# A helical minibinder against a single-stranded DNA-binding protein

The target is a single-stranded DNA-binding protein from Rhodocyclales: MSAVQPIPSQSPQTTIKPGQVLVVGRCVSAKRQGQLYVHLIVMPAPDPYSSPATVEVLAKTRQADSEQDVRLLCRLGGYRRSYKSVDRETGEVRNVQTADNKLFLLED

The starting binder is a three-helix protein of 80 residues: SEEEIREVKENARNVIEMAEFYLDVARESGAGEQYRRLKALVEAFEAMLQSRSDDLGERFNEAADAFKEIQDAMFESANQ

Here is the predicted structure of the unmutated complex.
Amino acid sequence: MSAVQPIPSQSPQTTIKPGQVLVVGRCVSAKRQGQLYVHLIVMPAPDPYSSPATVEVLAKTRQADSEQDVRLLCRLGGYRRSYKSVDRETGEVRNVQTADNKLFLLED
Amino acid sequence: SEEEIREVKENARNVIEMAEFYLDVARESGAGEQYRRLKALVEAFEAMLQSRSDDLGERFNEAADAFKEIQDAMFESANQ
């Protein structure tokens, strides 16, 4: 039986620095993509009125098999980039800014 | 403008930080060409941190496109 406890607020391993994200959830996919491993983690919903989030966690090594519970301290990296978008009805071209974000496993 | 320059430099720092992960992966996997390309891009982003030229935004966009291409290349081999 897998027992998953909530993260204690006073655990030394749960000290989260700015720009870090502690990903706690269930791995639903862990696949090698090229030279790195991509894990899809379903995180518990924060309340009954929300849906669980799914996030990708990138790592140099496989961290879990499918259906395993995980607790991964990650660094959130990201930058803004722009792309062009065309309005289907008017043909107007706009520059749209978006965030290109990744979660990288922090390894000691 | 000063605000635009600051924004580009903040973005460049973010890309450099992300690139550290990919550099480690390329080095550890022996992907020498990808490592050299990433290193050159990191150096270009680092040079932007010391620049105040009017074309800084354009330089960032060009380098960011190249960074995106390298990221995609690092993922593509797993799907073949």
């Amino acid at each position: 039986m897998s027992a998953v406890q909530p993260i204690p607020s006073q655990s030394p391993q749960t000290t989260i620095k700015p720009g870090q994200v502690l990903v706690v959830g269930r791995c639903v996919s862990a696949k090698r993509q090229g030279q790195l491993y991509v894990h899809l983690i379903v995180m518990p919903a924060p309340d009954p009125y929300s849906s669980p989030a799914t996030v990708e966690v990138l790592a140099k090594t496989r961290q879990a098999d499918s259906e395993q519970d995980v607790r991964l301290l990650c660094r959130l990296g990201g930058y803004r980039r722009s792309y062009k978008s065309v309005d289907r009805e008017t043909g107007e071209v706009r520059n749209v800014q978006t965030a290109d974000n990744k979660l990288f496993l922090l390894e000691d | 403008s000063e605000e635009e320059i600051r924004e580009v430099k903040e973005n460049a720092r973010n890309v450099i930080e992300m690139a550290e992960f990919y550099l480690d992966v390329a080095r550890e996997s022996g992907a020498g060409e990808q490592y050299r390309r990433l290193k050159a891009l990191v150096e270009a982003f680092e040079a932007m941190l010391q620049s105040r030229s009017d074309d800084l935004g354009e330089r960032f966009n060009e380098a960011a496109d190249a960074f995106k291409e390298i990221q995609d290349a690092m993922f593509e081999s797993a799907n073949q």

The site lies mostly on the target's β-strands. There Leu36, Val38, Leu58, Tyr79 and Phe104 offer a nonpolar surface, bordered by Lys60, Arg75, Arg80 and a loop carrying Gly34 and Gln35. The binder's first helix lays Val15, Met18, Phe21 and Tyr22 on this surface, and its third adds Phe67 and Phe75.

Every structure and effect described here is predicted, and none is measured. Each mutant is compared with the parent, the best design up to that point.

## The Arg80 edge and the Gln35 loop

Binding after E7D/Q71N is predicted to be weaker. Both substitutions shorten a side chain by one methylene. Binder Asp7 keeps the salt bridge to target Arg80, whereas Asn71 gives up the glutamine's glancing contact with target Tyr79 and Lys102. That loss may matter, but the two changes cannot be separated, and neither is kept.

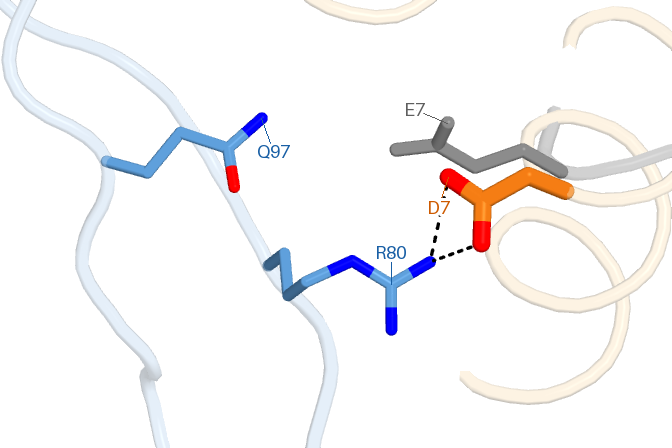
E7D near target Arg80 and Gln97, with the old side chain in gray, the new one in orange and target residues in blue. Each close-up shows one of several predicted models, with close polar atoms joined by dashes; the text counts only contacts that most of the models share.

Given F75Y, the model expects improved binding. The ring still rests on target Leu36 and Val38 and trades Leu58 for Glu56. The tyrosine forms hydrogen bonds to target Glu56 and Lys102, and its backbone bonds to that of Gly34. A hydroxyl probably suits this spot because charged groups adjoin the nonpolar patch. This mutant becomes the parent.

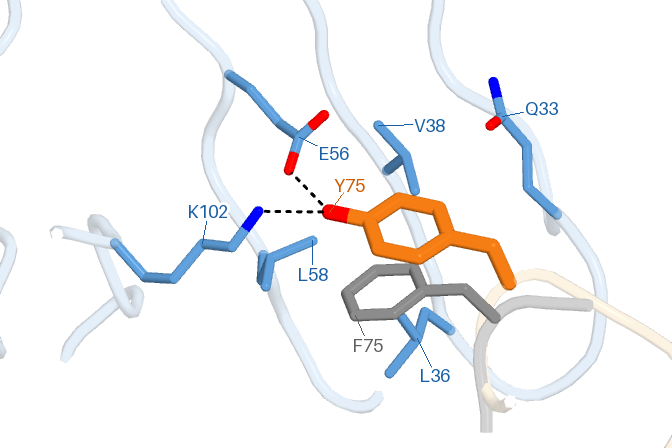
F75Y among target Leu36, Val38, Glu56, Leu58 and Lys102.

With E7D/S29N, the complex is predicted to be more stable. In the parent, Glu7 only grazes target Arg80, while Asp7 forms a salt bridge with it. Binder Ser29 hydrogen-bonds to target Gln35, and Asn29 redirects that bond to the backbone. Either change could supply the gain, and both are carried forward.

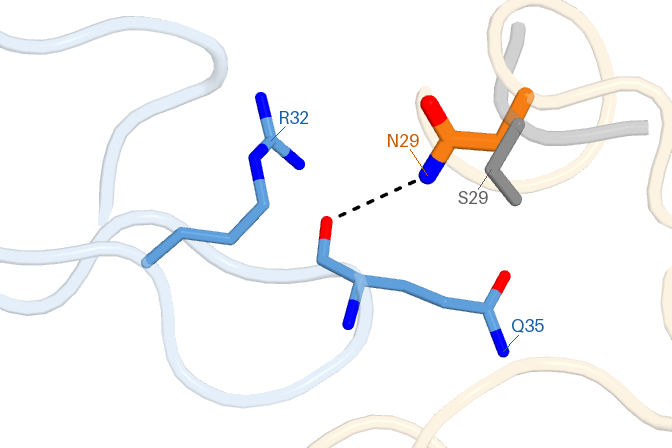
S29N near target Arg32 and Gln35.

Predicted binding after D54E/S77D is about the same. Both positions lie in binder loops. Residue 54 has no lasting contact with the target in either form, and residue 77 merely brushes target Gly34 and Gln35 before and after. The parent stands.

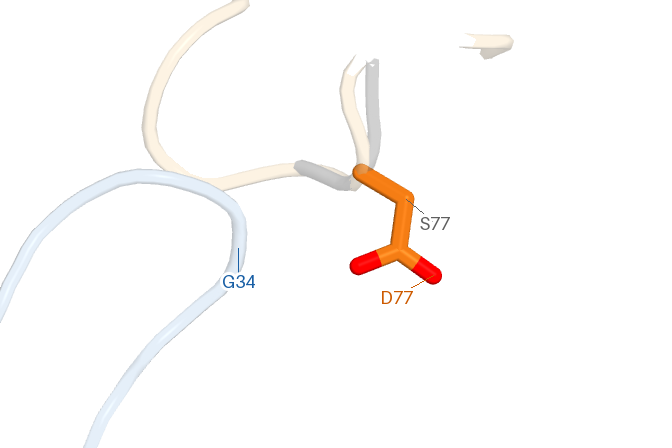
S77D beside target Gly34.

## The first helix across the sheet

Given F21W/Y22F, the model expects essentially unaltered binding. Binder Trp21 retains the phenylalanine's contacts with target Leu58, Ala59, Lys60 and Phe104, and extends to Leu36. Binder Phe22 stays against target Leu36 and Phe104 and adds Leu58. The surface appears to accept different aromatic rings without rewarding the extra contact. Neither substitution is adopted.

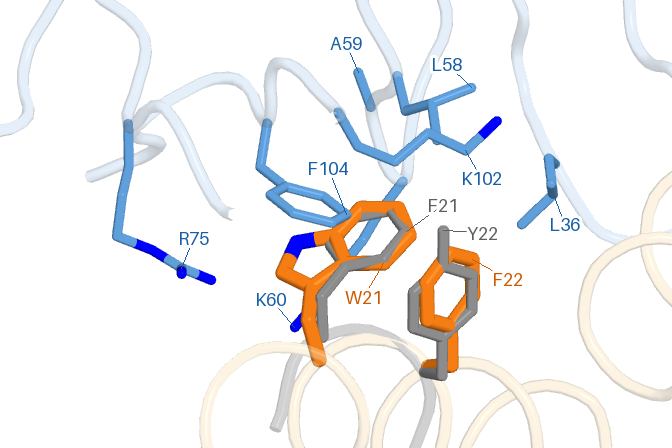
F21W/Y22F with target Leu36, Leu58, Lys60 and Phe104.

If the binder acquires F21L/E76H, the modelled complex is far less stable. Leu21 reaches only target Phe104, leaving Leu58, Ala59 and Lys60, while binder residue 76 in the third helix remains marginal. The smaller reach of leucine is the likelier cause, although the histidine may contribute. The pair is discarded.

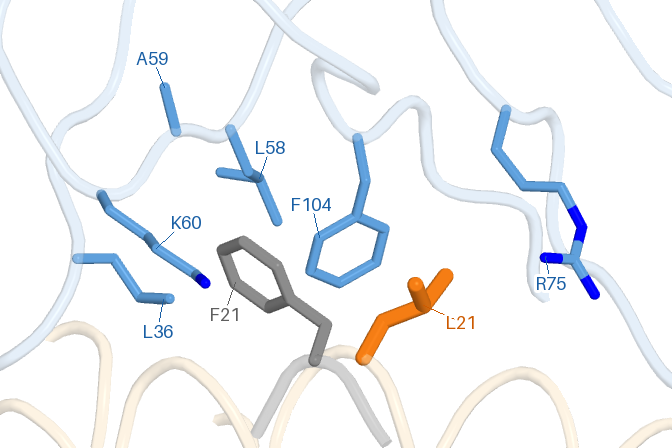
F21L with target Leu58, Ala59, Lys60 and Phe104.

Binding after E17R/A26P is computed to be much weaker. Binder Glu17 scarcely meets target Arg75, but Arg17 presses a like charge against it. Pro26 removes a backbone hydrogen-bond donor within the first helix, and binder Asn29, Gln34 and Met74 all lose hydrogen bonds to target Gln35. Repulsion and helix distortion are both plausible, and the parent is retained.

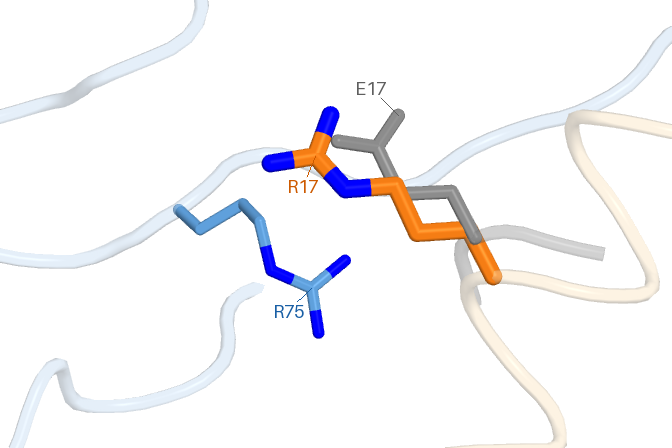
E17R beside target Arg75.

Given M18Q, the model expects greatly diminished binding. Binder Met18 lies across target Gly77, Gly78, Tyr79, Lys102 and Phe104. Glutamine gains a hydrogen bond to the backbone of target Asp100 but leaves Gly78 and Lys102, and binder Tyr75 loses its bonds to target Gly34 and Lys102. A floor of glycines flanked by rings probably favors a flexible nonpolar chain over an amide, which is costly to strip of water. Met18 stays.

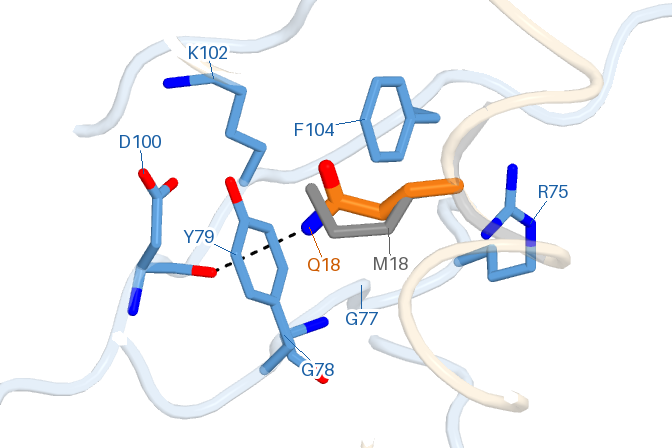
M18Q with target Gly77, Gly78, Tyr79, Asp100, Lys102 and Phe104.

With V15K, the complex is predicted to be far less stable. Binder Val15 sits against target Tyr79, but the mutant cannot be placed reliably on the target, so its contacts are unknown. A long, charged side chain presumably fits poorly where a compact nonpolar one meets the ring. Val15 is kept.

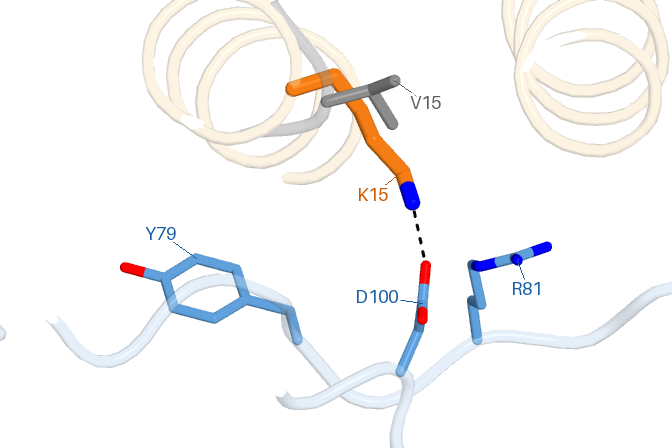
V15K near target Tyr79, Arg81 and Asp100.

## The third helix and the polar rim

Binding after A73Q is predicted to be weaker. Binder Ala73 only skims target Gln35, and glutamine finds no steady partner. Nearby, binder Met74 leaves target Leu36, and Tyr75 loses its hydrogen bonds to target Gly34 and Lys102. The helix end may shift, but the contacts of residue 73 itself do not explain the result. The parent is unchanged.

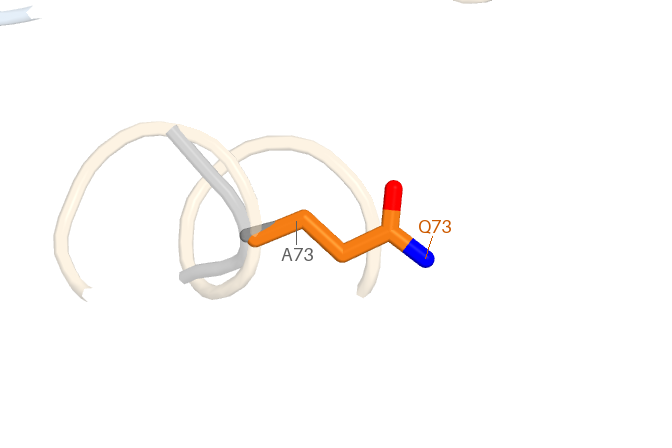
A73Q, with no target residue close enough to be drawn.

Given E10Q/D24Q/N61L/Q71M, the model expects sharply diminished binding. Binder residue 24 exchanges its salt bridge to target Lys60 for a hydrogen bond. Met71 lies against target Tyr79 without the hydrogen bond that Gln71 makes in this parent, while residues 10 and 61 have little or no target contact. Binder Met74 and Tyr75 suffer the same losses as with A73Q. No single substitution can be blamed, and all are dropped.

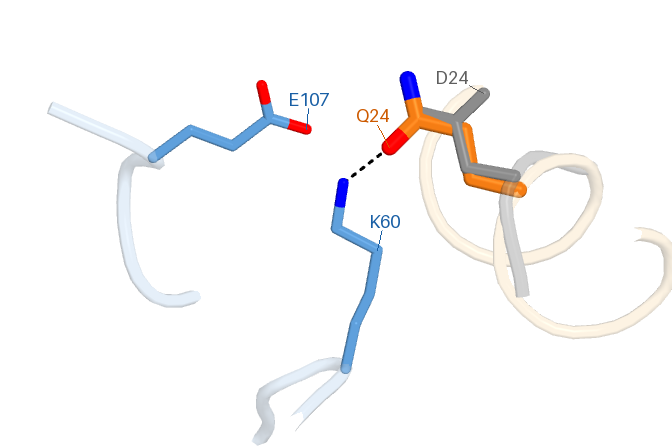
D24Q near target Lys60 and Glu107.

If the binder acquires D24K/Y75F, the modelled complex is less stable. Lys24 gives up the salt bridge and hardly reaches target Lys60, which carries the same charge. Phe75 keeps nonpolar packing and the backbone bond to target Gly34, but has no hydroxyl for Glu56 and Lys102. This agrees with the earlier gain from tyrosine, though Lys24 may share the cost. Neither change is kept.

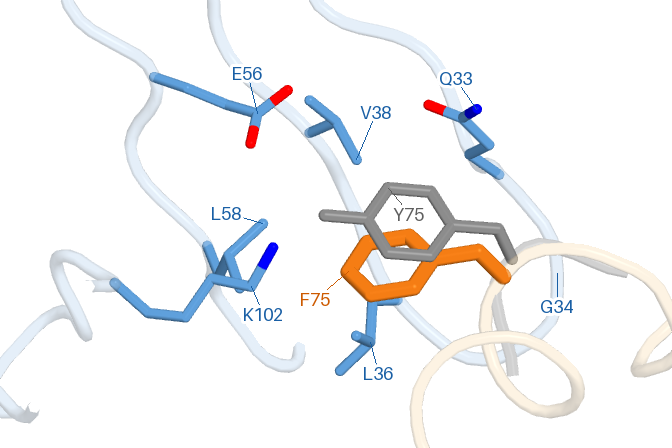
Y75F among target Gly34, Leu36, Val38, Glu56, Leu58 and Lys102.

Binding after E17S/Q34F/K68R/E76T is predicted to be stronger. Binder Ser17 hydrogen-bonds to target Arg75, and Phe34, in the second helix, replaces a hydrogen bond to target Gln35 with packing. Where binder Lys68 simply rests on target Asp100, Arg68 forms a salt bridge, and it also lies against target Arg81 despite their like charges. Thr76 stays peripheral. Elsewhere, binder Phe60 meets target Tyr79 as Gln71 loses its bond there, and binder Asn29 and Ser77 gain hydrogen bonds to target Gln35. The credit belongs to the set, which becomes the parent.

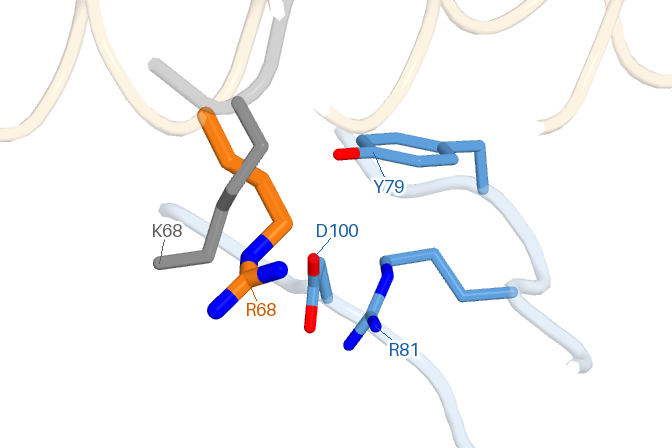
K68R with target Tyr79, Arg81 and Asp100.

## Around Leu58 and Lys60

Given Y22L/D24S/E28R/F67W, the model expects diminished binding. Binder Leu22 loses target Phe104 and only grazes Leu36. Ser24 forfeits the salt bridge to target Lys60, while Arg28 brings a positive side chain against that lysine. Trp67 meets target Tyr79 as phenylalanine does. Lost aromatic packing and a poorer charge match may both count, and the set is rejected.

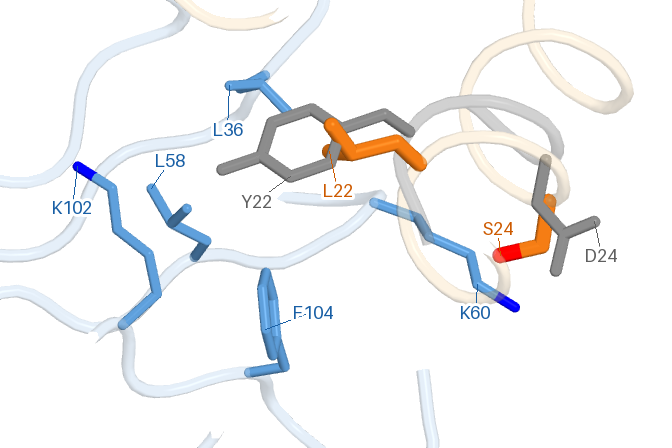
Y22L/D24S with target Leu36, Leu58, Lys60 and Phe104.

With F21E, the complex is predicted to be less stable. Binder Glu21 still touches target Phe104 and forms a salt bridge with Arg75, but abandons Leu58 and Ala59. The new ion pair apparently does not repay the loss of a ring over nonpolar surface. Phe21 stays.

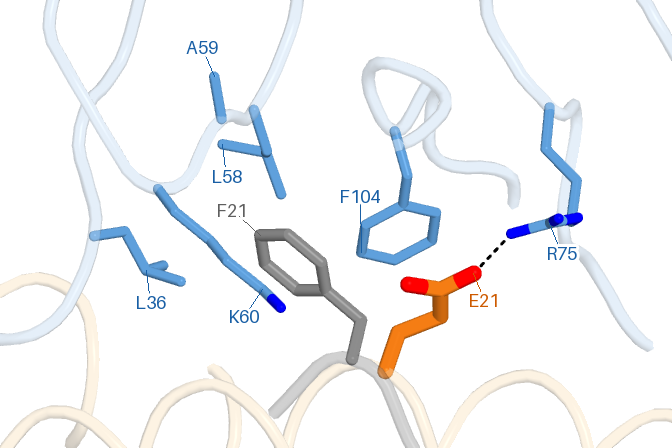
F21E with target Leu58, Ala59, Arg75 and Phe104.

Predicted binding after D24T is about the same. Binder Thr24 lies against target Lys60 without a salt bridge. The bridge therefore seems dispensable in this parent, which cautions against blaming its loss alone for the earlier mutants at this position. The parent keeps Asp24.

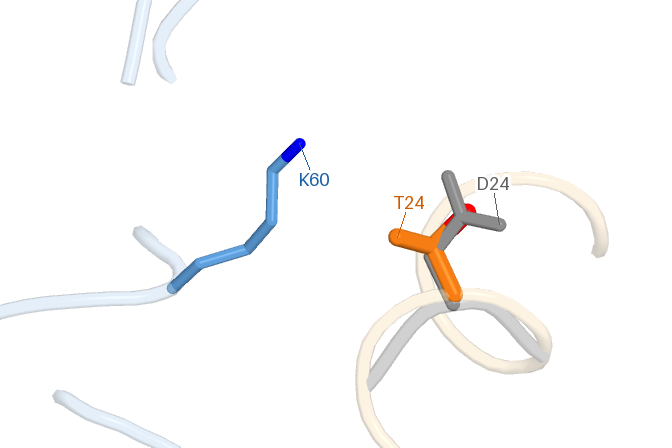
D24T beside target Lys60.

Given E28D, the model expects little change in binding. Binder Glu28, late in the first helix, makes only faint contact with target Lys60, so the shorter aspartate probably sacrifices little in losing it. The parent is retained.

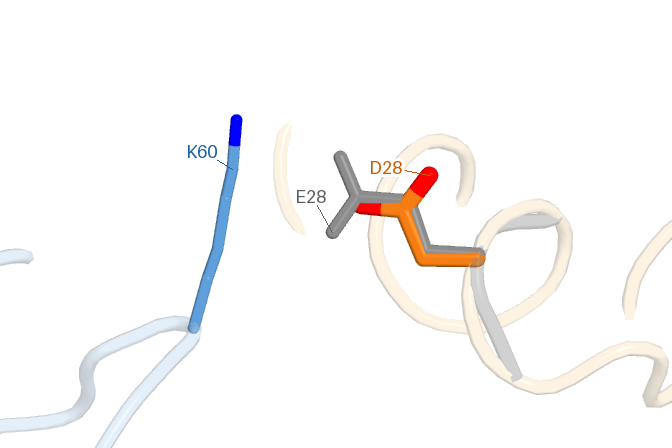
E28D near target Lys60.

## The interface as a whole

The best design carries E7D/E17S/S29N/Q34F/K68R/F75Y/E76T. Its interface is modelled with confidence, and its predicted binding is far better than that of the starting binder.

Its sequence is: SEEEIRDVKENARNVISMAEFYLDVARENGAGEFYRRLKALVEAFEAMLQSRSDDLGERFNEAADAFREIQDAMYTSANQ

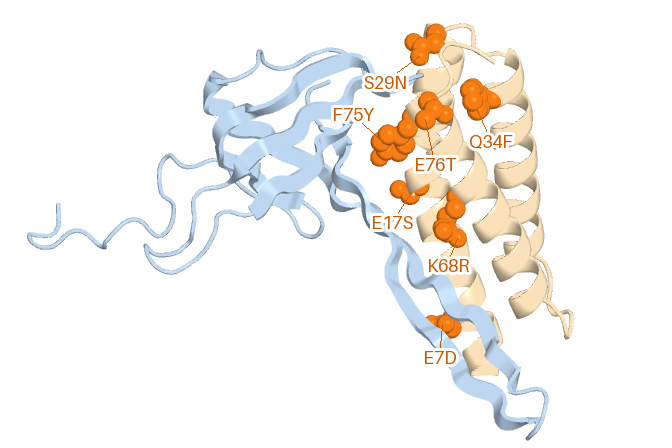
The final complex, with the target in pale blue, the binder in pale orange and side chains that differ from the start as orange spheres.

The predictions favor a nonpolar face on the binder's first helix: compact Val15 against target Tyr79, flexible Met18 over the target's glycines, and aromatic rings at 21 and probably 22 near target Phe104. In the third helix they favor Tyr75, whose ring covers target Leu36 and Val38 while its hydroxyl reaches Glu56 and Lys102.

At the rim, the favored design pairs binder Asp7 with target Arg80, Ser17 with Arg75, Asn29 and Phe34 with Gln35, and Arg68 with Asp100, though these are supported only in combination. Binder positions 24 and 28 tolerate threonine and aspartate, respectively. The predictions argue against lysine at 15, glutamine at 18 or 73, and glutamate at 21. Less directly, they discourage leucine in place of the first helix's aromatic rings, proline within that helix, and positive charge facing target Arg75 or Lys60.